# Substitutions in a minibinder against a halobacterial nucleotidyltransferase

The target is a nucleotidyltransferase from Halobacteria, possibly a single domain of it.

Target sequence: MALSASQEAVLNELVVNIPNSVSWCMFGSTDSVLRGLDDDPADIDVLTTESGAKRFRAVFSDEFVGTHEIGVSQIDEYRVHDEELEVLFSKREREHQEPLVDLGAVELEATADRGIPLLPLKPLVEAYRKIDKHDTADRLEDEFDLTDG

Starting binder sequence: SRREELEARIRRIRHQLISTAEDLRGLIKAREEVQGEMRALRASGSNSAAARERGASLQRQAASIQYHFTKNTRRYAALEVKLAEVQRELRAL

Predicted structure:
Amino acid sequence: MALSASQEAVLNELVVNIPNSVSWCMFGSTDSVLRGLDDDPADIDVLTTESGAKRFRAVFSDEFVGTHEIGVSQIDEYRVHDEELEVLFSKREREHQEPLVDLGAVELEATADRGIPLLPLKPLVEAYRKIDKHDTADRLEDEFDLTDG
Amino acid sequence: SRREELEARIRRIRHQLISTAEDLRGLIKAREEVQGEMRALRASGSNSAAARERGASLQRQAASIQYHFTKNTRRYAALEVKLAEVQRELRAL
């Protein structure tokens, strides 16, 4: 299943406008489609750092809809090309809570033809399990045969 | 073929239902945690500025959880309707 034209336009905006110095990666069902899974995303999800989230707000200031806190996570919501873009980050008190993913400790991968940053599969599966999305984690493990490792 | 297309759509909708159900369960857990923290804050009896700010933060989190819960409940219902429609079309082939 391919992404829609509007979803592709959002991904292009991310690649073109977010500087390479900003740590971010895909998440959610859009990430799954980029890995070749048969999925149909309703929105576009991105993981980033707190400093990365500030950069997203500067780049997409006209598209900003709002922000929400859930547990240790904060979600900045944008409307870009009529698509929902959700930018997830930890607004951490250092030393008290761990982020969902430590983007400083992970070597991001990229799609071969577009340079869209992806988590390595094992950190991605771990992230889903941390938020109790075990069916999603199981699907990734099955599709990519990760249970042998 | 048309049959293969409809079968693929059913699989995609089922994945979306599963993922939305996971999100709803996570929101229920988050709501329980916020409610527990609100009870603990009230039980402390503190009226400090820090306690008031914590209470305001918890209320914002509860509102955010409710917003996402409503959004995902509507998404789940819409996906169920869409699934039934595609299944009906497949049976008619």

Every structure and every statement about binding here comes from computation, not measurement.

## Step 1: position 82

Substituting K to R at binder position 82, in helix 2, gives a better predicted binder. The lysine only grazes the target's loop residue D40, whereas the arginine forms a salt bridge with it, probably helped by its longer reach. Elsewhere, binder Y67 gains a hydrogen bond to target E77. R82 joins the parent sequence, the best design so far.

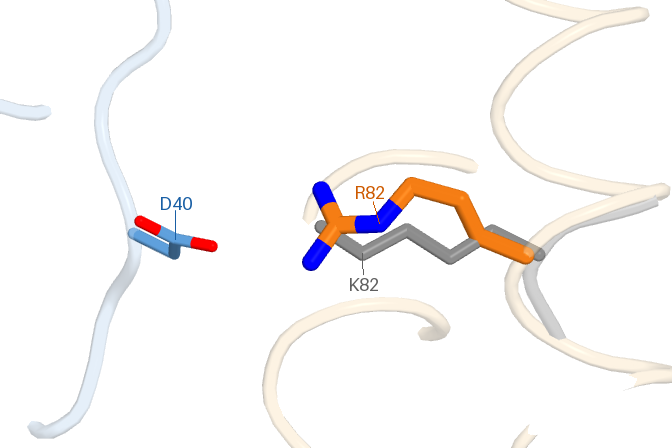
K to R at position 82 beside target D40, with the old side chain gray, the new one orange and the target blue. These views use one predicted model apiece and draw its polar contacts as dashes; the text follows the consensus of the predictions, so the two can differ.

## Step 2: position 61

Q to E at position 61, in helix 2, is predicted to stabilize the complex. Both side chains hydrogen-bond to the backbone of target G71, but the glutamate rests against target I70 instead of E69, and binder S57 loses its hydrogen bond to E69. A charged acceptor may hold the backbone more firmly. E61 is kept.

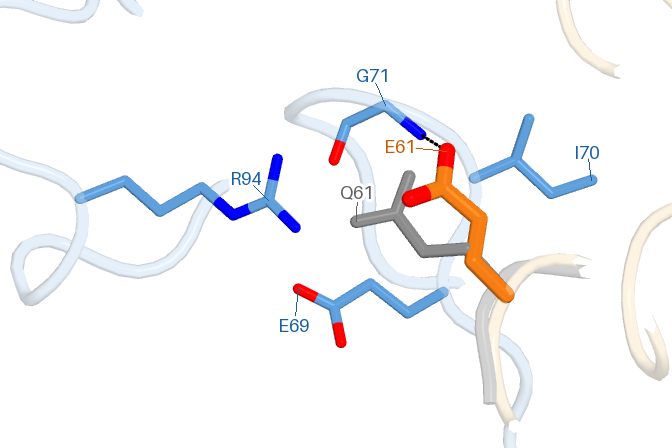
Q to E at position 61, with target E69, I70, G71 and R94.

## Step 3: positions 61 and 67

With E to D at position 61 and Y to K at position 67, the design is far less likely to bind, by the model. The shorter D61 leaves target I70 and G71 for the backbone of E69, close to that residue's negative charge. K67 trades the tyrosine's ring contacts with target H68 and E77 for salt bridges to E77 and E84. Despite other new polar contacts, binder R12 and Q16 also lose packing at target D39 and D40. Either substitution could be responsible, and neither is kept.

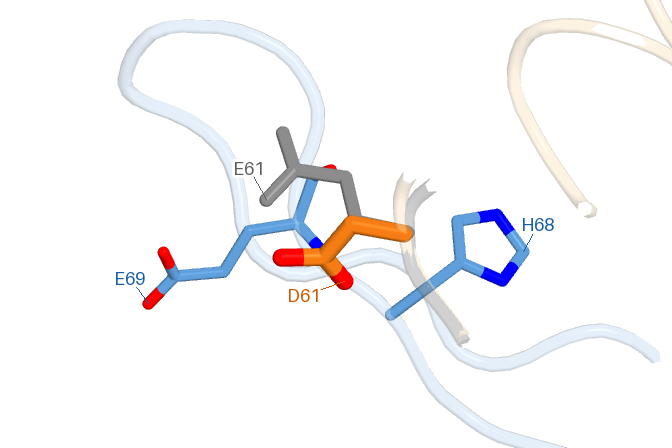
E to D at position 61 near target H68 and E69, with the old binder laid onto the new pose.

## Step 4: positions 21 and 68

Together, A to G at position 21 and H to F at position 68 are predicted to bind better. Position 21, in helix 1, makes no lasting target contact either way. In helix 2, F68 keeps the histidine's contacts with target H68 and I70 and adds I75. A nonpolar ring suits these isoleucines and is the likelier explanation, though it is not tested alone. Both enter the parent sequence.

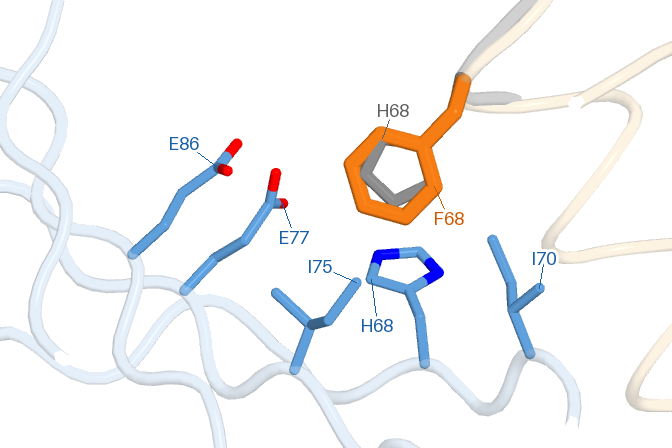
H to F at binder position 68, with target H68, I70, I75, E77 and E86.

## Step 5: position 23

D to Q at position 23, in helix 1, yields a poorer predicted binder. The aspartate forms a salt bridge with target K133. Glutamine still touches and hydrogen-bonds to that lysine, but offers no charge, and binder S19 loses its own hydrogen bond to it. The ion pair apparently helps hold K133 in place, and D23 stays.

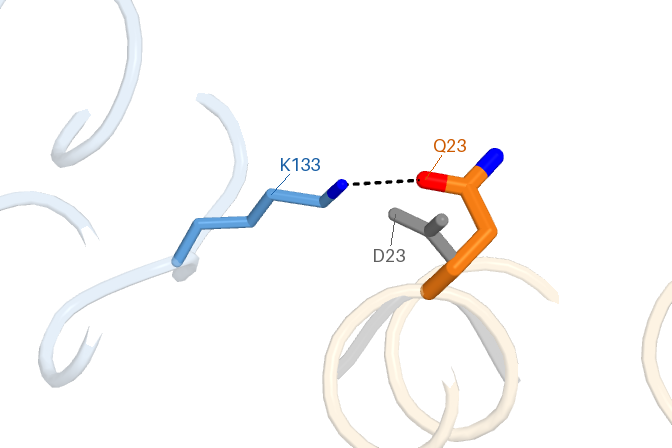
D to Q at position 23, beside target K133.

## Step 6: position 54

R to E at position 54, in helix 2, leaves predicted binding about the same. The arginine sits near the like charge of target R94, so reversing it looks sensible, but the glutamate finds no steady partner. The repulsion presumably costs little, and R54 remains.

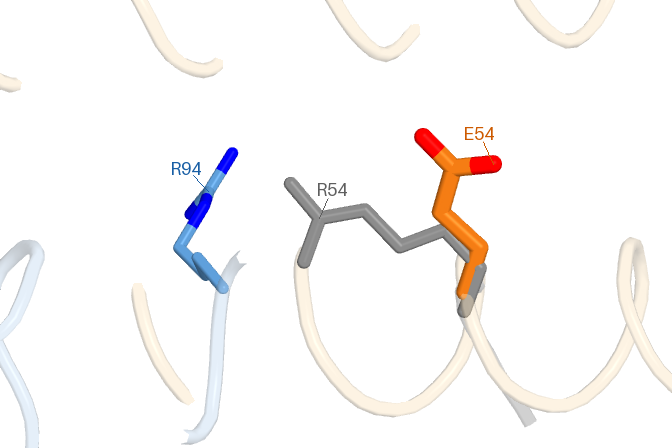
R to E at position 54, near target R94.

## Step 7: positions 14 and 18

Combining R to K at position 14 with I to T at position 18 makes little difference to the prediction. Neither residue at 14 engages the target consistently, and T18 lies against target D135 just as the isoleucine does. With these helix 1 contacts preserved, the parent sequence stands.

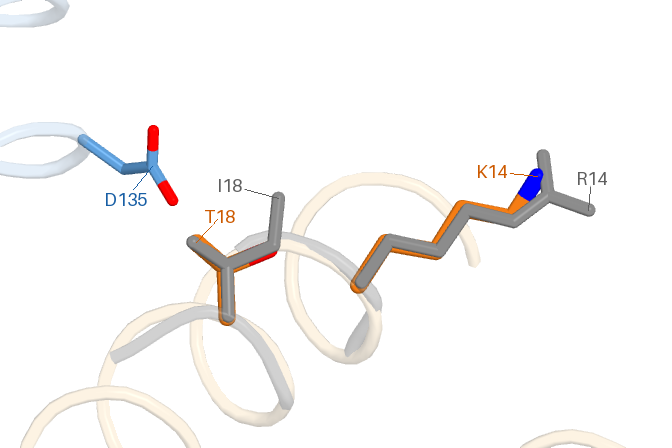
I to T at position 18 and R to K at position 14, with target D135.

## Step 8: position 60

After R to T at position 60, in helix 2, the design is about as likely to bind, by the model. The arginine's salt bridge to target E69 disappears with nothing in its place. Exposed ion pairs often barely repay the cost of shedding water, which may apply here. R60 is retained.

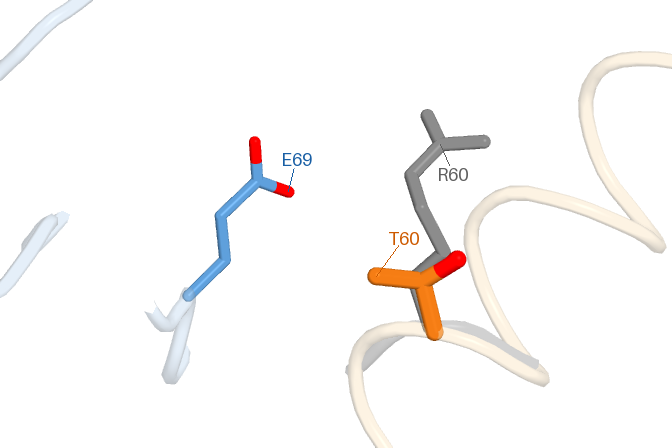
R to T at position 60, near target E69.

## Step 9: position 61

E to L at position 61 is predicted to destabilize the complex severely. Leucine cannot hydrogen-bond to the backbone of target G71, and it shifts from I70 to E69. Binder L27 picks up a contact with I70, evidently without compensating. Both Q and E reach G71 while D and L do not, suggesting that this site needs length and a polar tip. E61 stays.

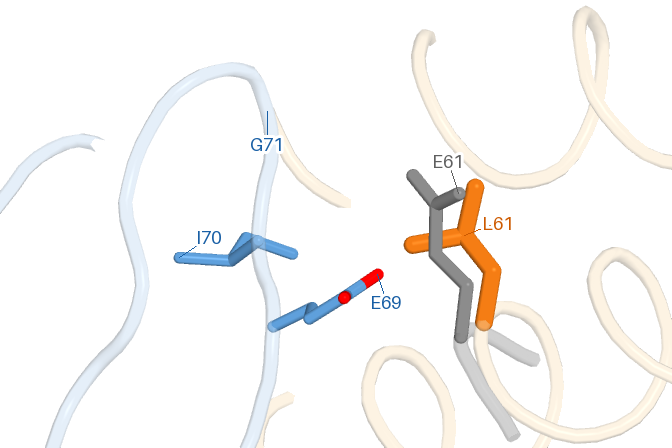
E to L at position 61, with target E69, I70 and G71.

## Step 10: positions 16 and 71

Pairing Q to K at position 16 with K to E at position 71 produces a much poorer predicted binder. In helix 1, K16 preserves the glutamine's packing and backbone hydrogen bond at target D40 and adds a salt bridge to D39. In helix 2, E71 gives up the lysine's salt bridges to target E77, E84 and E86 and puts negative charge beside E84. That reversal is the natural suspect, though the pair cannot prove it. Both are dropped.

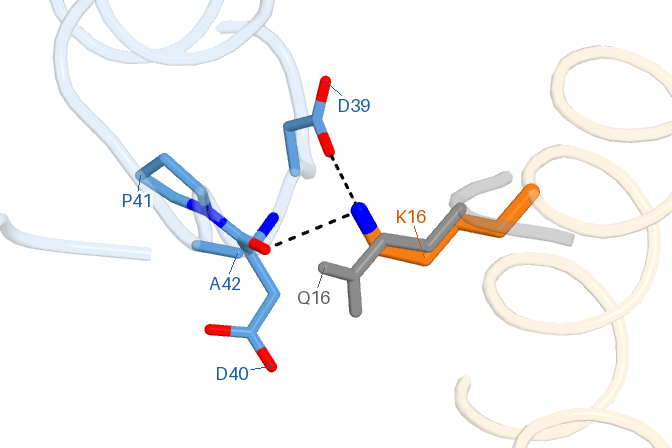
Q to K at position 16, with target D39, D40, P41 and A42.

## Step 11: position 71

On its own, K to T at position 71 is predicted to bind far worse. The short, neutral threonine loses touch with target E77, E84 and E86, and a new salt bridge from binder R75 to target D43 does not make up for it. Removing the lysine is thus costly even without adding repulsion, which supports the suspicion from step 10. K71 is kept.

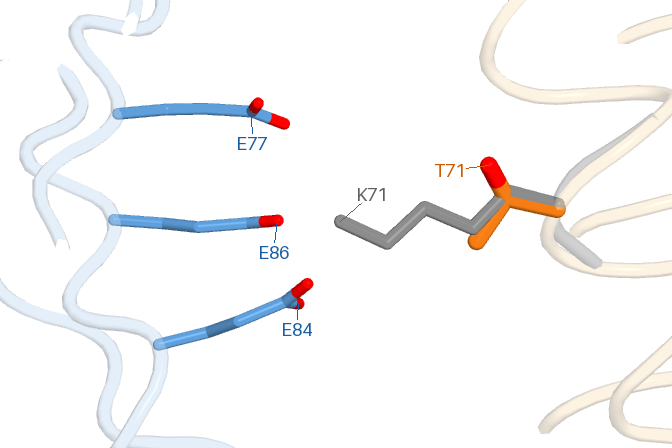
K to T at position 71, with target E77, E84 and E86.

## Step 12: position 16

Predicted binding hardly moves with Q to H at position 16. Histidine maintains the hydrogen bond to the backbone of target D40 but loses the packing there, while binder R75 gains a salt bridge to target D43. These changes may offset each other or simply matter little. The parent sequence is unchanged.

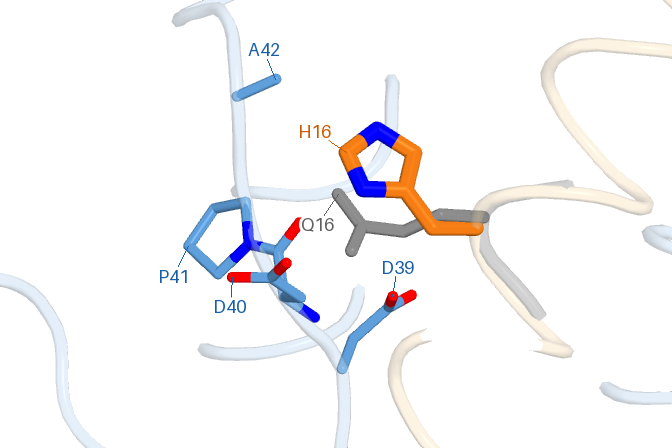
Q to H at position 16, with target D39, D40, P41 and A42.

## Step 13: position 22

E to A at position 22, in helix 1, is roughly neutral for the modelled complex. The glutamate lies against target K133 and D135 and hydrogen-bonds to the backbone of H134, D135 and T136 and to the T136 side chain. Alanine merely brushes D132 and K133. Relief of repulsion from D135, plus a new hydrogen bond to it from binder H15, may balance the loss. E22 remains.

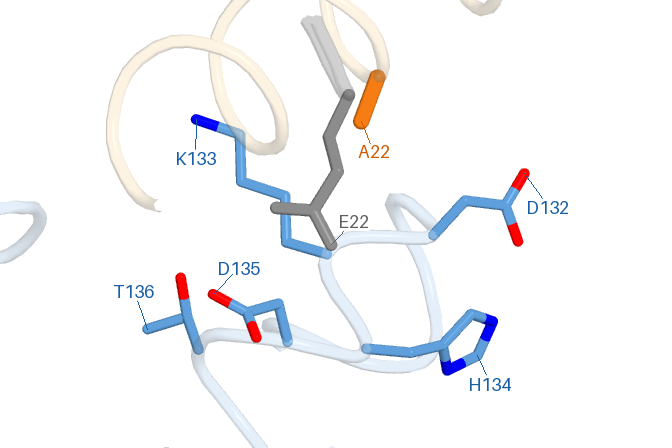
E to A at position 22, with target D132, K133, H134, D135 and T136.

## Step 14: position 16

Q to A at position 16 makes the design more likely to bind, by the model. Alanine gives up the hydrogen bond to the backbone of target D40 and only skims D39 and D40. Nearby, binder R11 takes over the salt bridge to target D38 from R12, and both R11 and H15 now press against D38. A small side chain may let helix 1 settle better against this acidic loop. A16 is carried forward.

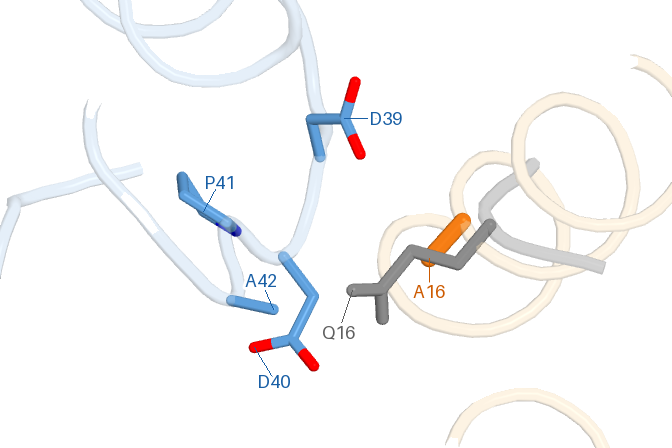
Q to A at position 16, with target D39, D40, P41 and A42.

## Step 15: position 67

Y to H at position 67, in helix 2, gives an essentially equivalent predicted binder. Like tyrosine, histidine lies against target H68 and E77 and hydrogen-bonds to E77, so either polar ring seems to serve. Y67 stays.

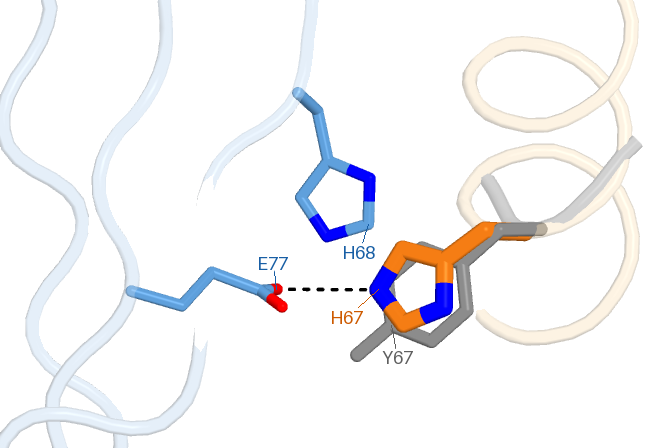
Y to H at position 67, with target H68 and E77.

## Step 16: positions 67 and 70

Y to H at position 67 alongside T to D at position 70 is predicted to bind about as well as the parent sequence. H67 again reproduces the tyrosine's contacts. Binder position 70 has no persistent target partner as either residue, which probably explains why the added charge is tolerated. Neither is adopted.

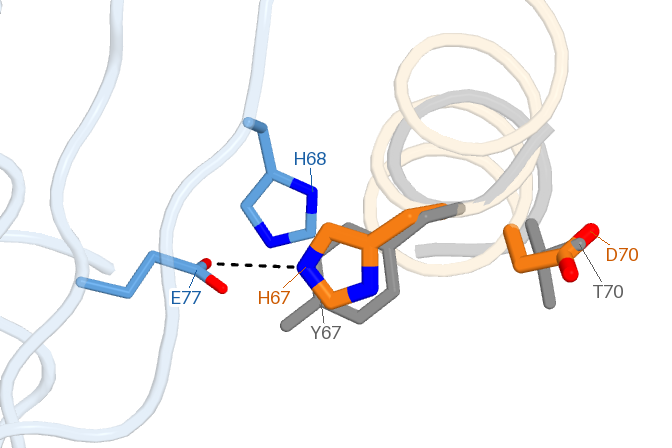
Y to H at position 67 and T to D at position 70, with target H68 and E77.

## Step 17: position 75

R to N at position 75, in helix 2, leaves the predicted stability of the complex much as it was. The arginine makes a salt bridge and a backbone hydrogen bond with target D40 and rests on A42, whereas asparagine scarcely reaches A42. Binder A16 moves against D40, and R82 may supply enough positive charge there. R75 is retained.

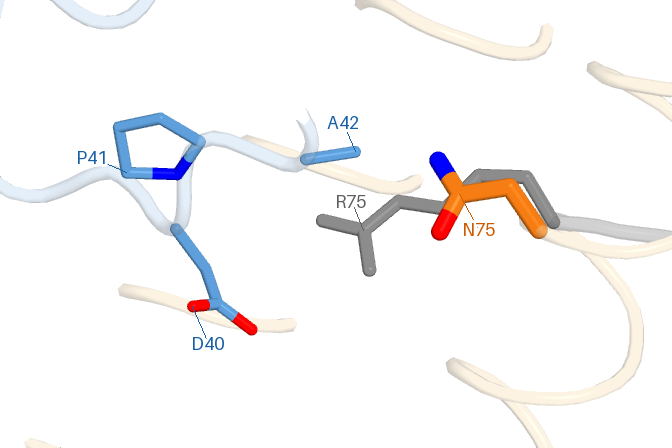
R to N at position 75, with target D40, P41 and A42.

## What the predictions favor

The best design comes from step 14 and is a far better predicted binder than the start, with a confidently modelled interface. It carries A16, G21, E61, F68 and R82.

Final binder sequence: SRREELEARIRRIRHALISTGEDLRGLIKAREEVQGEMRALRASGSNSAAARERGASLQREAASIQYFFTKNTRRYAALEVRLAEVQRELRAL

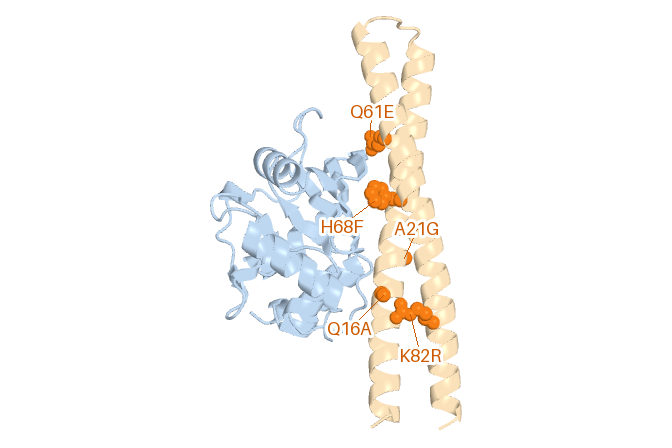
The final complex, with the target pale blue, the binder pale orange and side chains that differ from the start as orange spheres.

On binder helix 2, the predictions favor lysine at 71, among target D43, E77, E84 and E86, and glutamate at 61, reaching the backbone of target G71. Phenylalanine at 68 appears to suit target H68, I70 and I75, though it arrives together with G21. Position 67 accepts Y or H against target E77, and arginine at 82 outdoes lysine beside target D40.

On helix 1, they favor aspartate at 23 for target K133 and a small residue at 16, with binder R11, R12 and H15 lining target D38. The substitutions tried at binder positions 14, 18, 22, 54, 60, 70 and 75 change little, even where salt bridges or hydrogen bonds are lost.

The changes to avoid, by the model, are removing the positive charge at 71, neutralizing 23, and making 61 hydrophobic or, probably, shorter.